How does a small helical protein hold on to a surface where greasy side chains sit right beside charged ones? This site, on a putative glutamine amidotransferase from Lachnospiraceae, mixes leucines, alanines and aromatic rings with aspartates and an arginine. A binder has to cover the nonpolar parts without stranding a charge away from water.

Target sequence: MSKILIAAAGPRYDNYVRAVRRQGADSVLSLSAAGLASFDGLLLPGGYDVNPVLYGEKNTASRHIDDFLDLSQLALLDHFVRAKKPVLGICRGHQVINVYFGGTLIQHMAGVNLHQHPDKDLLHPVTTSTNFRLYDLYKGKTLTVNSNHHQAIGRIGKDLIPVQRSPDGCIEAMIHRSLPLLSVQWHPERMPLKYSPQGEYRATLADGSLIFRDFIGACSHQ

The starting design, a 63-residue minibinder: MKSEKDEDYIFIFEFIERKKKKGDHKFVKFLQKVFKELLIKELKSNDDVNDEELKLLEEIKKD

The binder meets the site with its first two helices. All structures here are models, and every binding outcome is a prediction drawn from them, not a measurement. Each round edits the baseline, meaning the best design so far. Edited residues are always the binder's, and the residues they touch are the target's.

Round 1 is Lys33Glu, at a second-helix position with no steady target contact. The variant is a better predicted binder and becomes the baseline. Glu33 rests against the target's Val53, while the binder's Asp8, Tyr9 and Ile12 pick up target Phe68 and some contacts near target Ser32 lapse. The gain may come from this resettling of the first helix, since the new carboxylate forms no salt bridge.

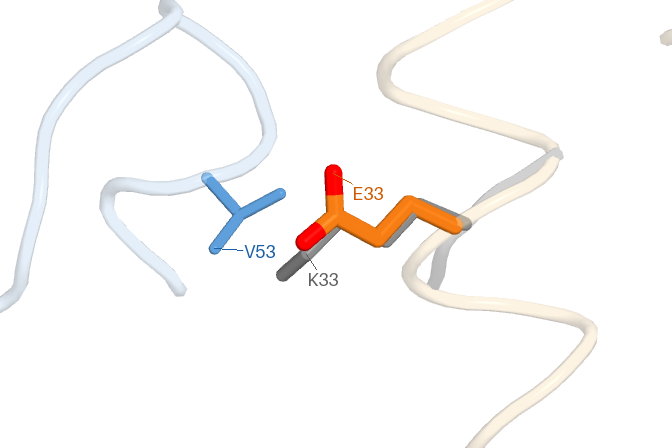
Lys33Glu beside target Val53, with the old side chain gray, the new one orange and target residues blue. These views use one predicted model apiece and draw its polar contacts as dashes; the discussion ignores those that don't recur across predictions.

Round 2 tries Lys41Gln, replacing a lysine that only grazes the target's Asp67. It scores below the baseline. Gln41 has no steady contact, and the first helix gives up target Phe68 while regaining Ser32. That loss may matter, as may removing a positive charge near an aspartate.

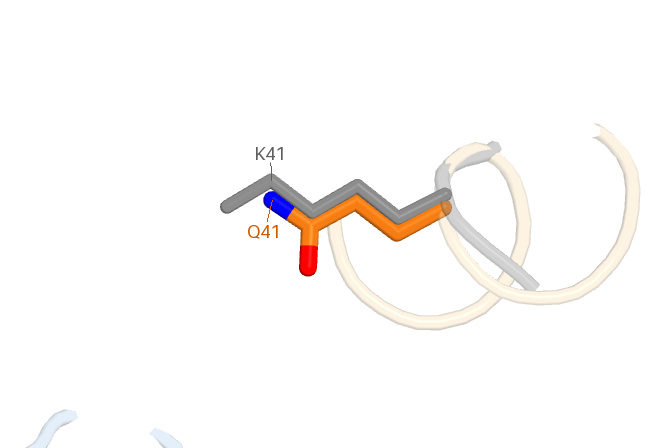
Lys41Gln, with no target residue close enough to draw.

Round 3 combines Ile12Tyr + Lys19Met + Leu31Trp. Ile12 sits against target Phe68, Leu71 and Ser72, Lys19 pairs with Asp78 and hydrogen-bonds to Tyr100, and Leu31 brushes Leu54, Leu71 and Leu74. The predicted effect is strongly negative. Tyr12 adds target Ala75 and Trp31 adds Asp70, but Met19 loses the polar links and the pose shifts. The larger rings probably crowd the interface, though no single edit can be blamed.

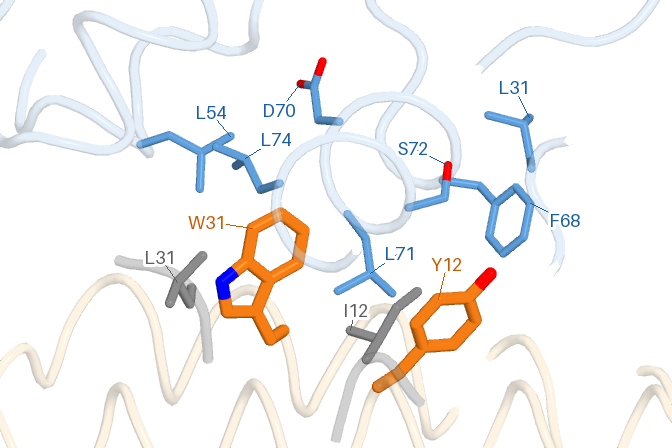
Ile12Tyr and Leu31Trp with target Leu54, Phe68, Asp70, Leu71, Ser72 and Leu74.

Ile12Met + Phe15Met + Lys19Phe make up round 4. Besides the Ile12 and Lys19 contacts just described, this involves Phe15, which lies across target Leu74, Ala75, Asp78 and Tyr100. The result is a far poorer predicted binder. The model cannot place it with confidence, so there are no new contacts to read. All the replacements are hydrophobic, which suggests that greasiness alone cannot stand in for shape and polar pairing.

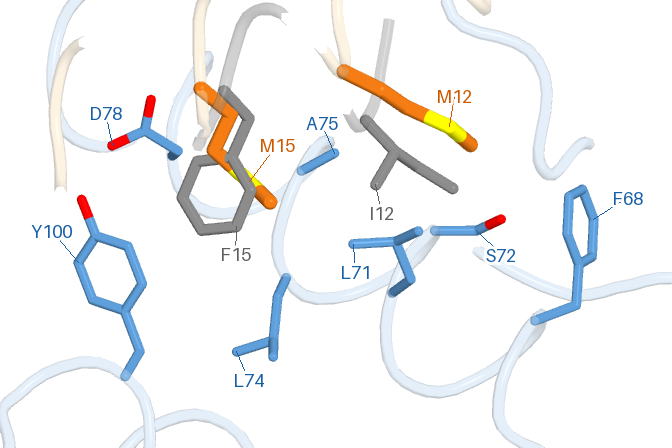
Ile12Met and Phe15Met with target Phe68, Leu71, Leu74, Ala75, Asp78 and Tyr100.

In round 5, Glu4Gln + Lys21Arg + Gln32Lys change binder positions that have no steady hold on the target. The variant scores above the baseline, and all three edits are carried forward. Gln4 hydrogen-bonds to target Ser32, while the binder's Arg21 and Lys32 remain out of contact. An amide can both donate and accept hydrogen bonds, so it plausibly suits that loop, but the edits are not tested separately.

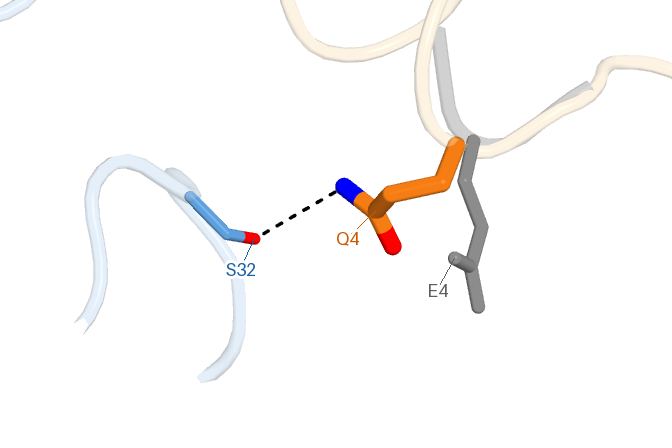
Glu4Gln with target Ser32.

Round 6 is Ile12Ser + Phe15Leu + Arg18Tyr. Ile12 and Phe15 cover the middle of the site, and Arg18 forms a salt bridge with target Asp78 while lying against the like-charged Arg82. This design scores far below the baseline and has no reliable pose. Shrinking both central side chains likely leaves the nonpolar patch poorly filled, and the tyrosine cannot replace the ion pair.

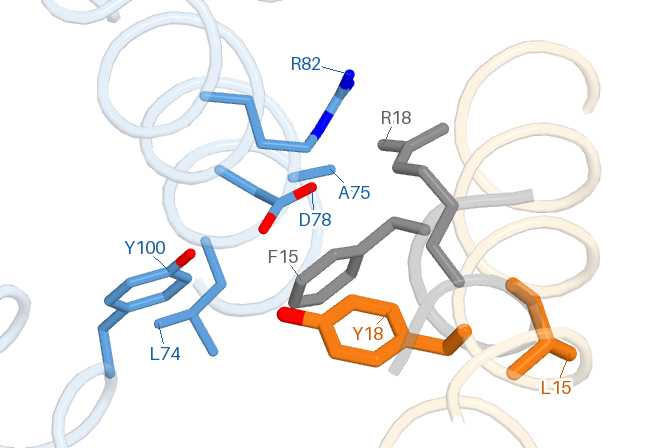
Phe15Leu and Arg18Tyr laid onto the earlier pose, with target Leu74, Ala75, Asp78, Arg82 and Tyr100.

Round 7 reverses a charge with Glu7Lys, where the glutamate makes no lasting target contact. The predicted effect is neutral, and the baseline stays. Lys7 finds no partner either, as expected if the position faces mostly water.

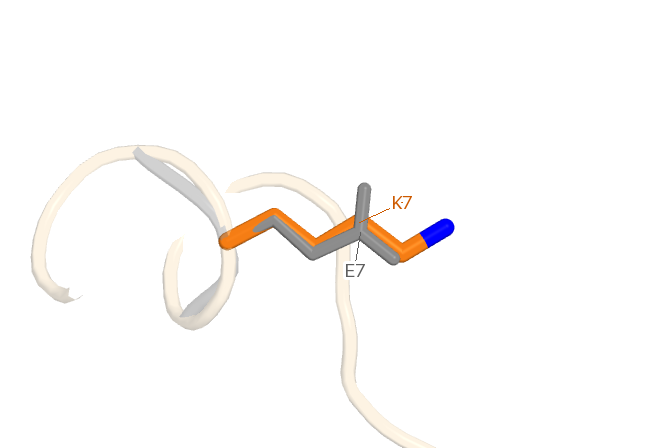
Glu7Lys, with no target residue near enough to be shown.

Leu38Tyr, in round 8, replaces a leucine that leans on the target's Asp67 and Phe68. It scores level with the baseline and is not kept. Tyr38 touches the same residues, so there seems to be room for a ring but no reward for it.

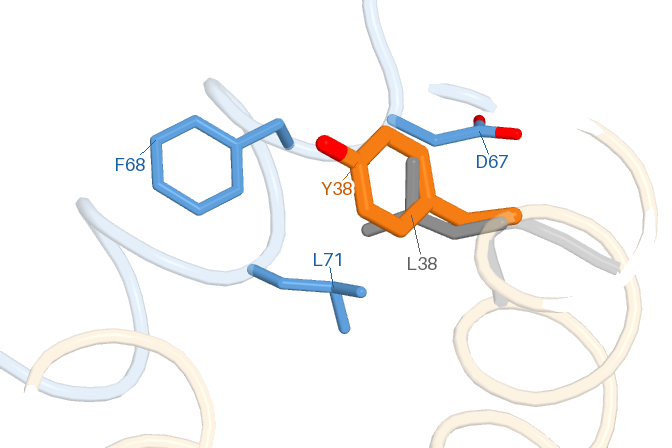
Leu38Tyr with target Asp67, Phe68 and Leu71.

Round 9 tries Arg18Leu + Glu33Gln + Leu38Tyr, replacing side chains that meet target Asp78 and Arg82, Val53, and Asp67 and Phe68, respectively. Predicted binding is essentially unchanged, so the baseline stands. Gln33 and Tyr38 keep their partners, Leu18 retains only Arg82, and the binder's Phe15 and Lys19 stop packing against target Tyr100. Losing the salt bridge may be offset by relief of the repulsion from Arg82. Position 33 apparently does not need its negative charge here.

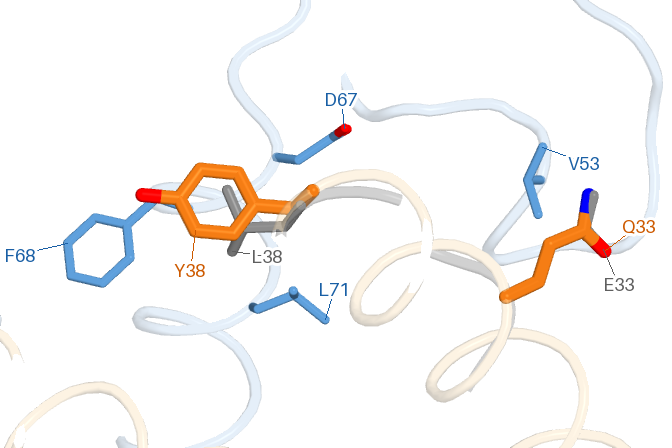
Glu33Gln and Leu38Tyr with target Val53, Asp67, Phe68 and Leu71.

Round 10 brings Ile12Met + Glu33Leu + Leu38Arg. The old residues touch target Phe68, Leu71 and Ser72 from position 12, Val53 from 33, and Asp67 and Phe68 from 38. The predicted effect is large and negative. Met12 loses Ser72, Leu33 leaves Val53, and Arg38 keeps Phe68 without pairing with Asp67. A flexible methionine may fill the space less well than branched isoleucine, although contacts thin at every edited position.

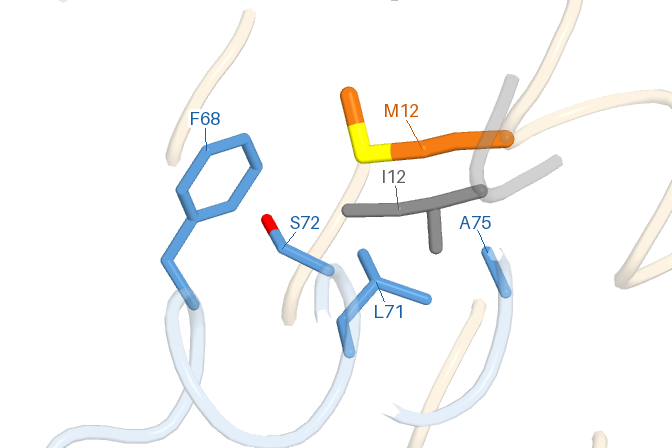
Ile12Met with target Phe68, Leu71, Ser72 and Ala75.

Round 11 turns to the aromatics with Phe11Ile + Phe27Leu + Phe30Tyr. Phe11 covers target Ala33, Leu36, Ala75 and Leu76, Phe27 meets Leu74 and Tyr100, and Phe30 lies along Val53 through Gly56. The variant is a poorer predicted binder. Ile11 reaches only Ala33, Leu27 just skims Val99 and Tyr100, and Tyr30 loses Val53. The smaller side chains at 11 and 27 probably leave nonpolar surface uncovered, with nothing else moving in to fill it.

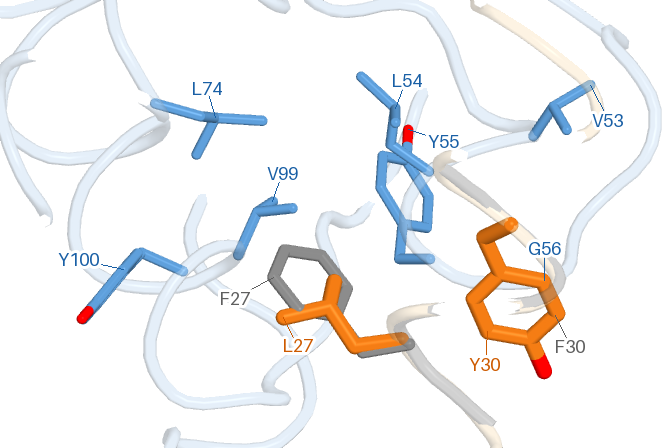
Phe27Leu and Phe30Tyr with target Val53, Leu54, Tyr55, Gly56, Leu74, Val99 and Tyr100.

In round 12 the edits are Phe15Met + Glu33Val + Leu38Pro. Phe15 spans target Leu74, Ala75, Asp78 and Tyr100, Glu33 touches Val53, and Leu38 meets Asp67 and Phe68. The design falls far below the baseline. Val33 keeps Val53, but Met15 no longer reaches Tyr100 and Pro38 has no steady contact. Proline lacks the backbone NH that a helix relies on, so a distorted second helix may compound the loss of the ring.

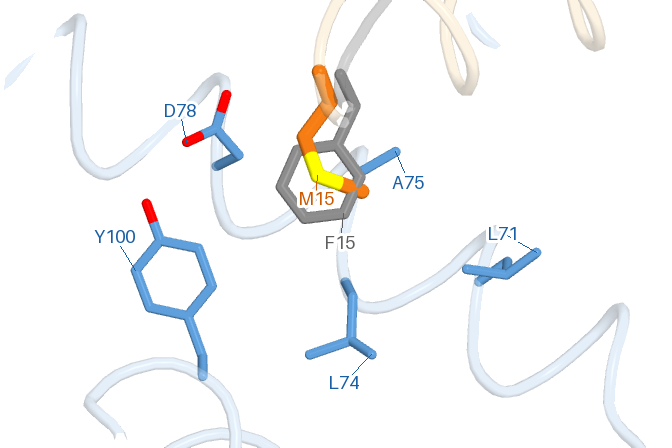
Phe15Met with target Leu71, Leu74, Ala75, Asp78 and Tyr100.

Round 13 is Ile12His + Phe15Tyr + Leu38Val, again altering the residues over target Leu71, Leu74 and Phe68. This is a much poorer predicted binder. His12 keeps the isoleucine's partners and adds a hydrogen bond to Ser72, Tyr15 exchanges Tyr100 for Leu71, and Val38 loses Asp67. The binder's Lys19 also loses its salt bridge to target Asp78. Burying polar groups in this nonpolar center likely costs more than the new hydrogen bond returns.

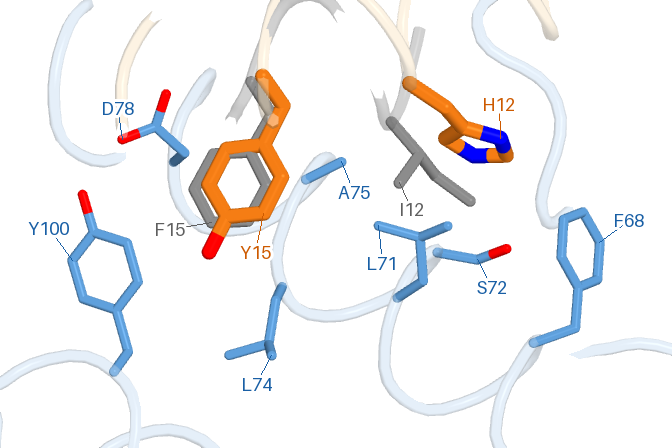
Ile12His and Phe15Tyr with target Phe68, Leu71, Ser72, Leu74, Ala75, Asp78 and Tyr100.

Round 14 combines Lys19Met + Phe30Gln + Glu33Lys. Lys19 links to target Asp78 and Tyr100, Phe30 covers Val53 through Gly56, and Glu33 rests on Val53. The variant scores about the same as the baseline and is set aside. Met19 makes only glancing contact, Gln30 holds Val53, Leu54 and Tyr55, and Lys33 now reaches Val53 too. These positions look tolerant, which makes Lys19Met an unlikely sole cause in round 3. The contacts do not explain why undoing round 1 carries no net cost here.

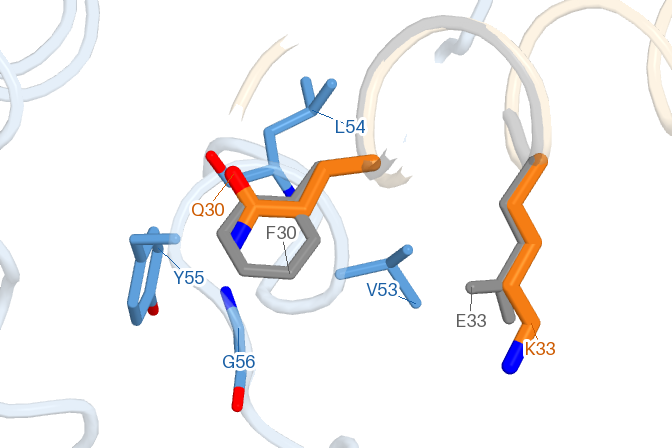
Phe30Gln and Glu33Lys with target Val53, Leu54, Tyr55 and Gly56.

Round 15 tests Asp8Met + Phe11Ala + Phe30Tyr. Asp8 touches target Phe68, Phe11 fills the patch around Ala33 and Leu76, and Phe30 lies along Val53 through Gly56. The predicted effect is negligible, leaving the baseline in place. Ala11 hardly reaches the target, but Met8 spreads over Ser32, Ala33, Phe68, Ser72 and Leu76, and Tyr30 keeps the old ring's contacts. Methionine, about a helical turn away, seems to supply the cover that Phe11 gives up, a compensation absent from round 11.

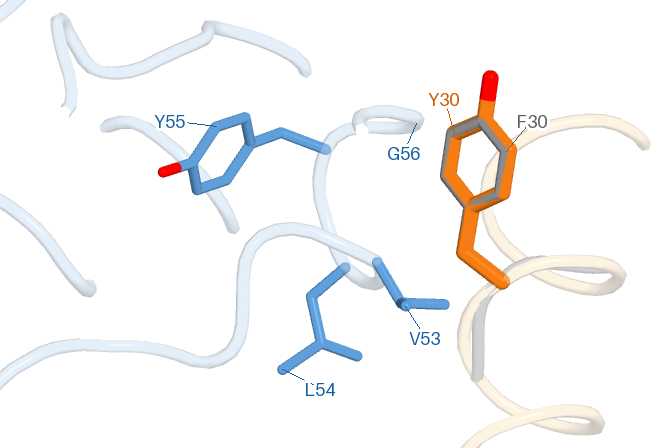
Phe30Tyr with target Val53, Leu54, Tyr55 and Gly56.

Round 16 is Asp8Glu + Phe27Tyr + Phe35Val. Asp8 meets target Phe68, Phe27 sits against Leu74 and Tyr100, and Phe35 touches Leu71. It scores below the baseline. Glu8 and Val35 keep their partners, while Tyr27 only brushes Leu54, Leu74, Val99 and Tyr100. The hydroxyl may unseat the ring, and the smaller valine may also weaken the binder's own core.

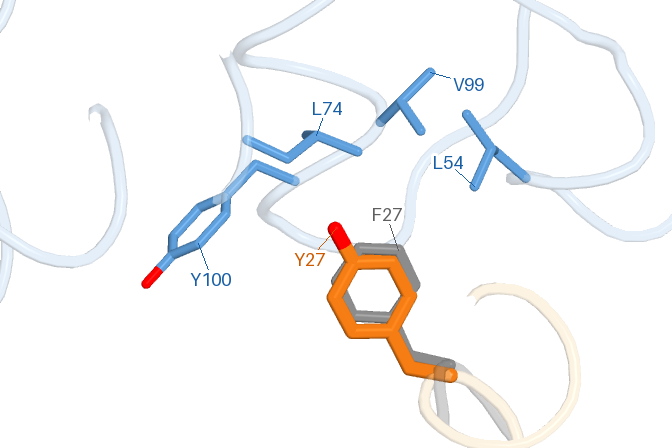
Phe27Tyr with target Leu54, Leu74, Val99 and Tyr100.

The best design overall comes from round 5 and carries Glu4Gln + Lys21Arg + Gln32Lys + Lys33Glu. It is a far better predicted binder than the start, with a confidently modeled interface.

Final sequence: MKSQKDEDYIFIFEFIERKKRKGDHKFVKFLKEVFKELLIKELKSNDDVNDEELKLLEEIKKD

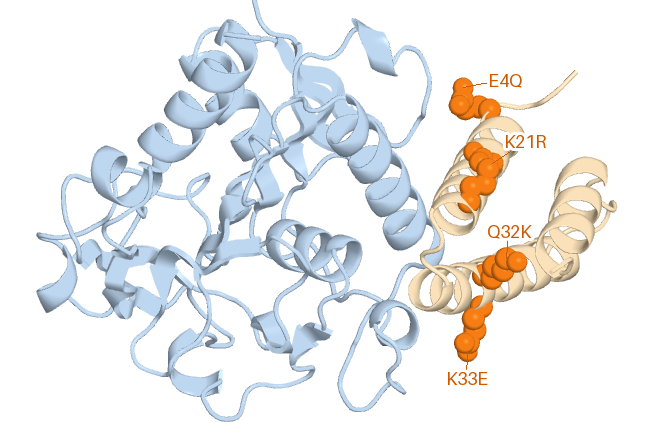
The whole final complex, with the target pale blue, the binder pale orange and side chains that differ from the start as orange spheres.

For this target, the predictions favor a closely fitted nonpolar center: binder Ile12 against target Phe68, Leu71 and Ser72, and binder Phe15 across target Leu74, Ala75 and Tyr100. Every variant altering either scores far lower, though always with other edits present. The models also prefer phenylalanine at binder position 27, and hydrophobic cover for target Ala33 and Leu76, supplied by Phe11 or apparently by Met8. Leucine or tyrosine serves at binder position 38.

The rim is more forgiving. Binder Arg18 and Lys19 pair with target Asp78, yet each can be lost in a variant that scores level, and binder positions 7, 30 and 33 accept different chemistries. The predicted gains come from peripheral edits that accompany first-helix contact with target Phe68 and a hydrogen bond from Gln4 to target Ser32, and the binder's Lys41 is worth keeping. The predictions argue against polar or oversized groups in the center, against shrinking a contact ring without filling the gap, and against proline in the second helix.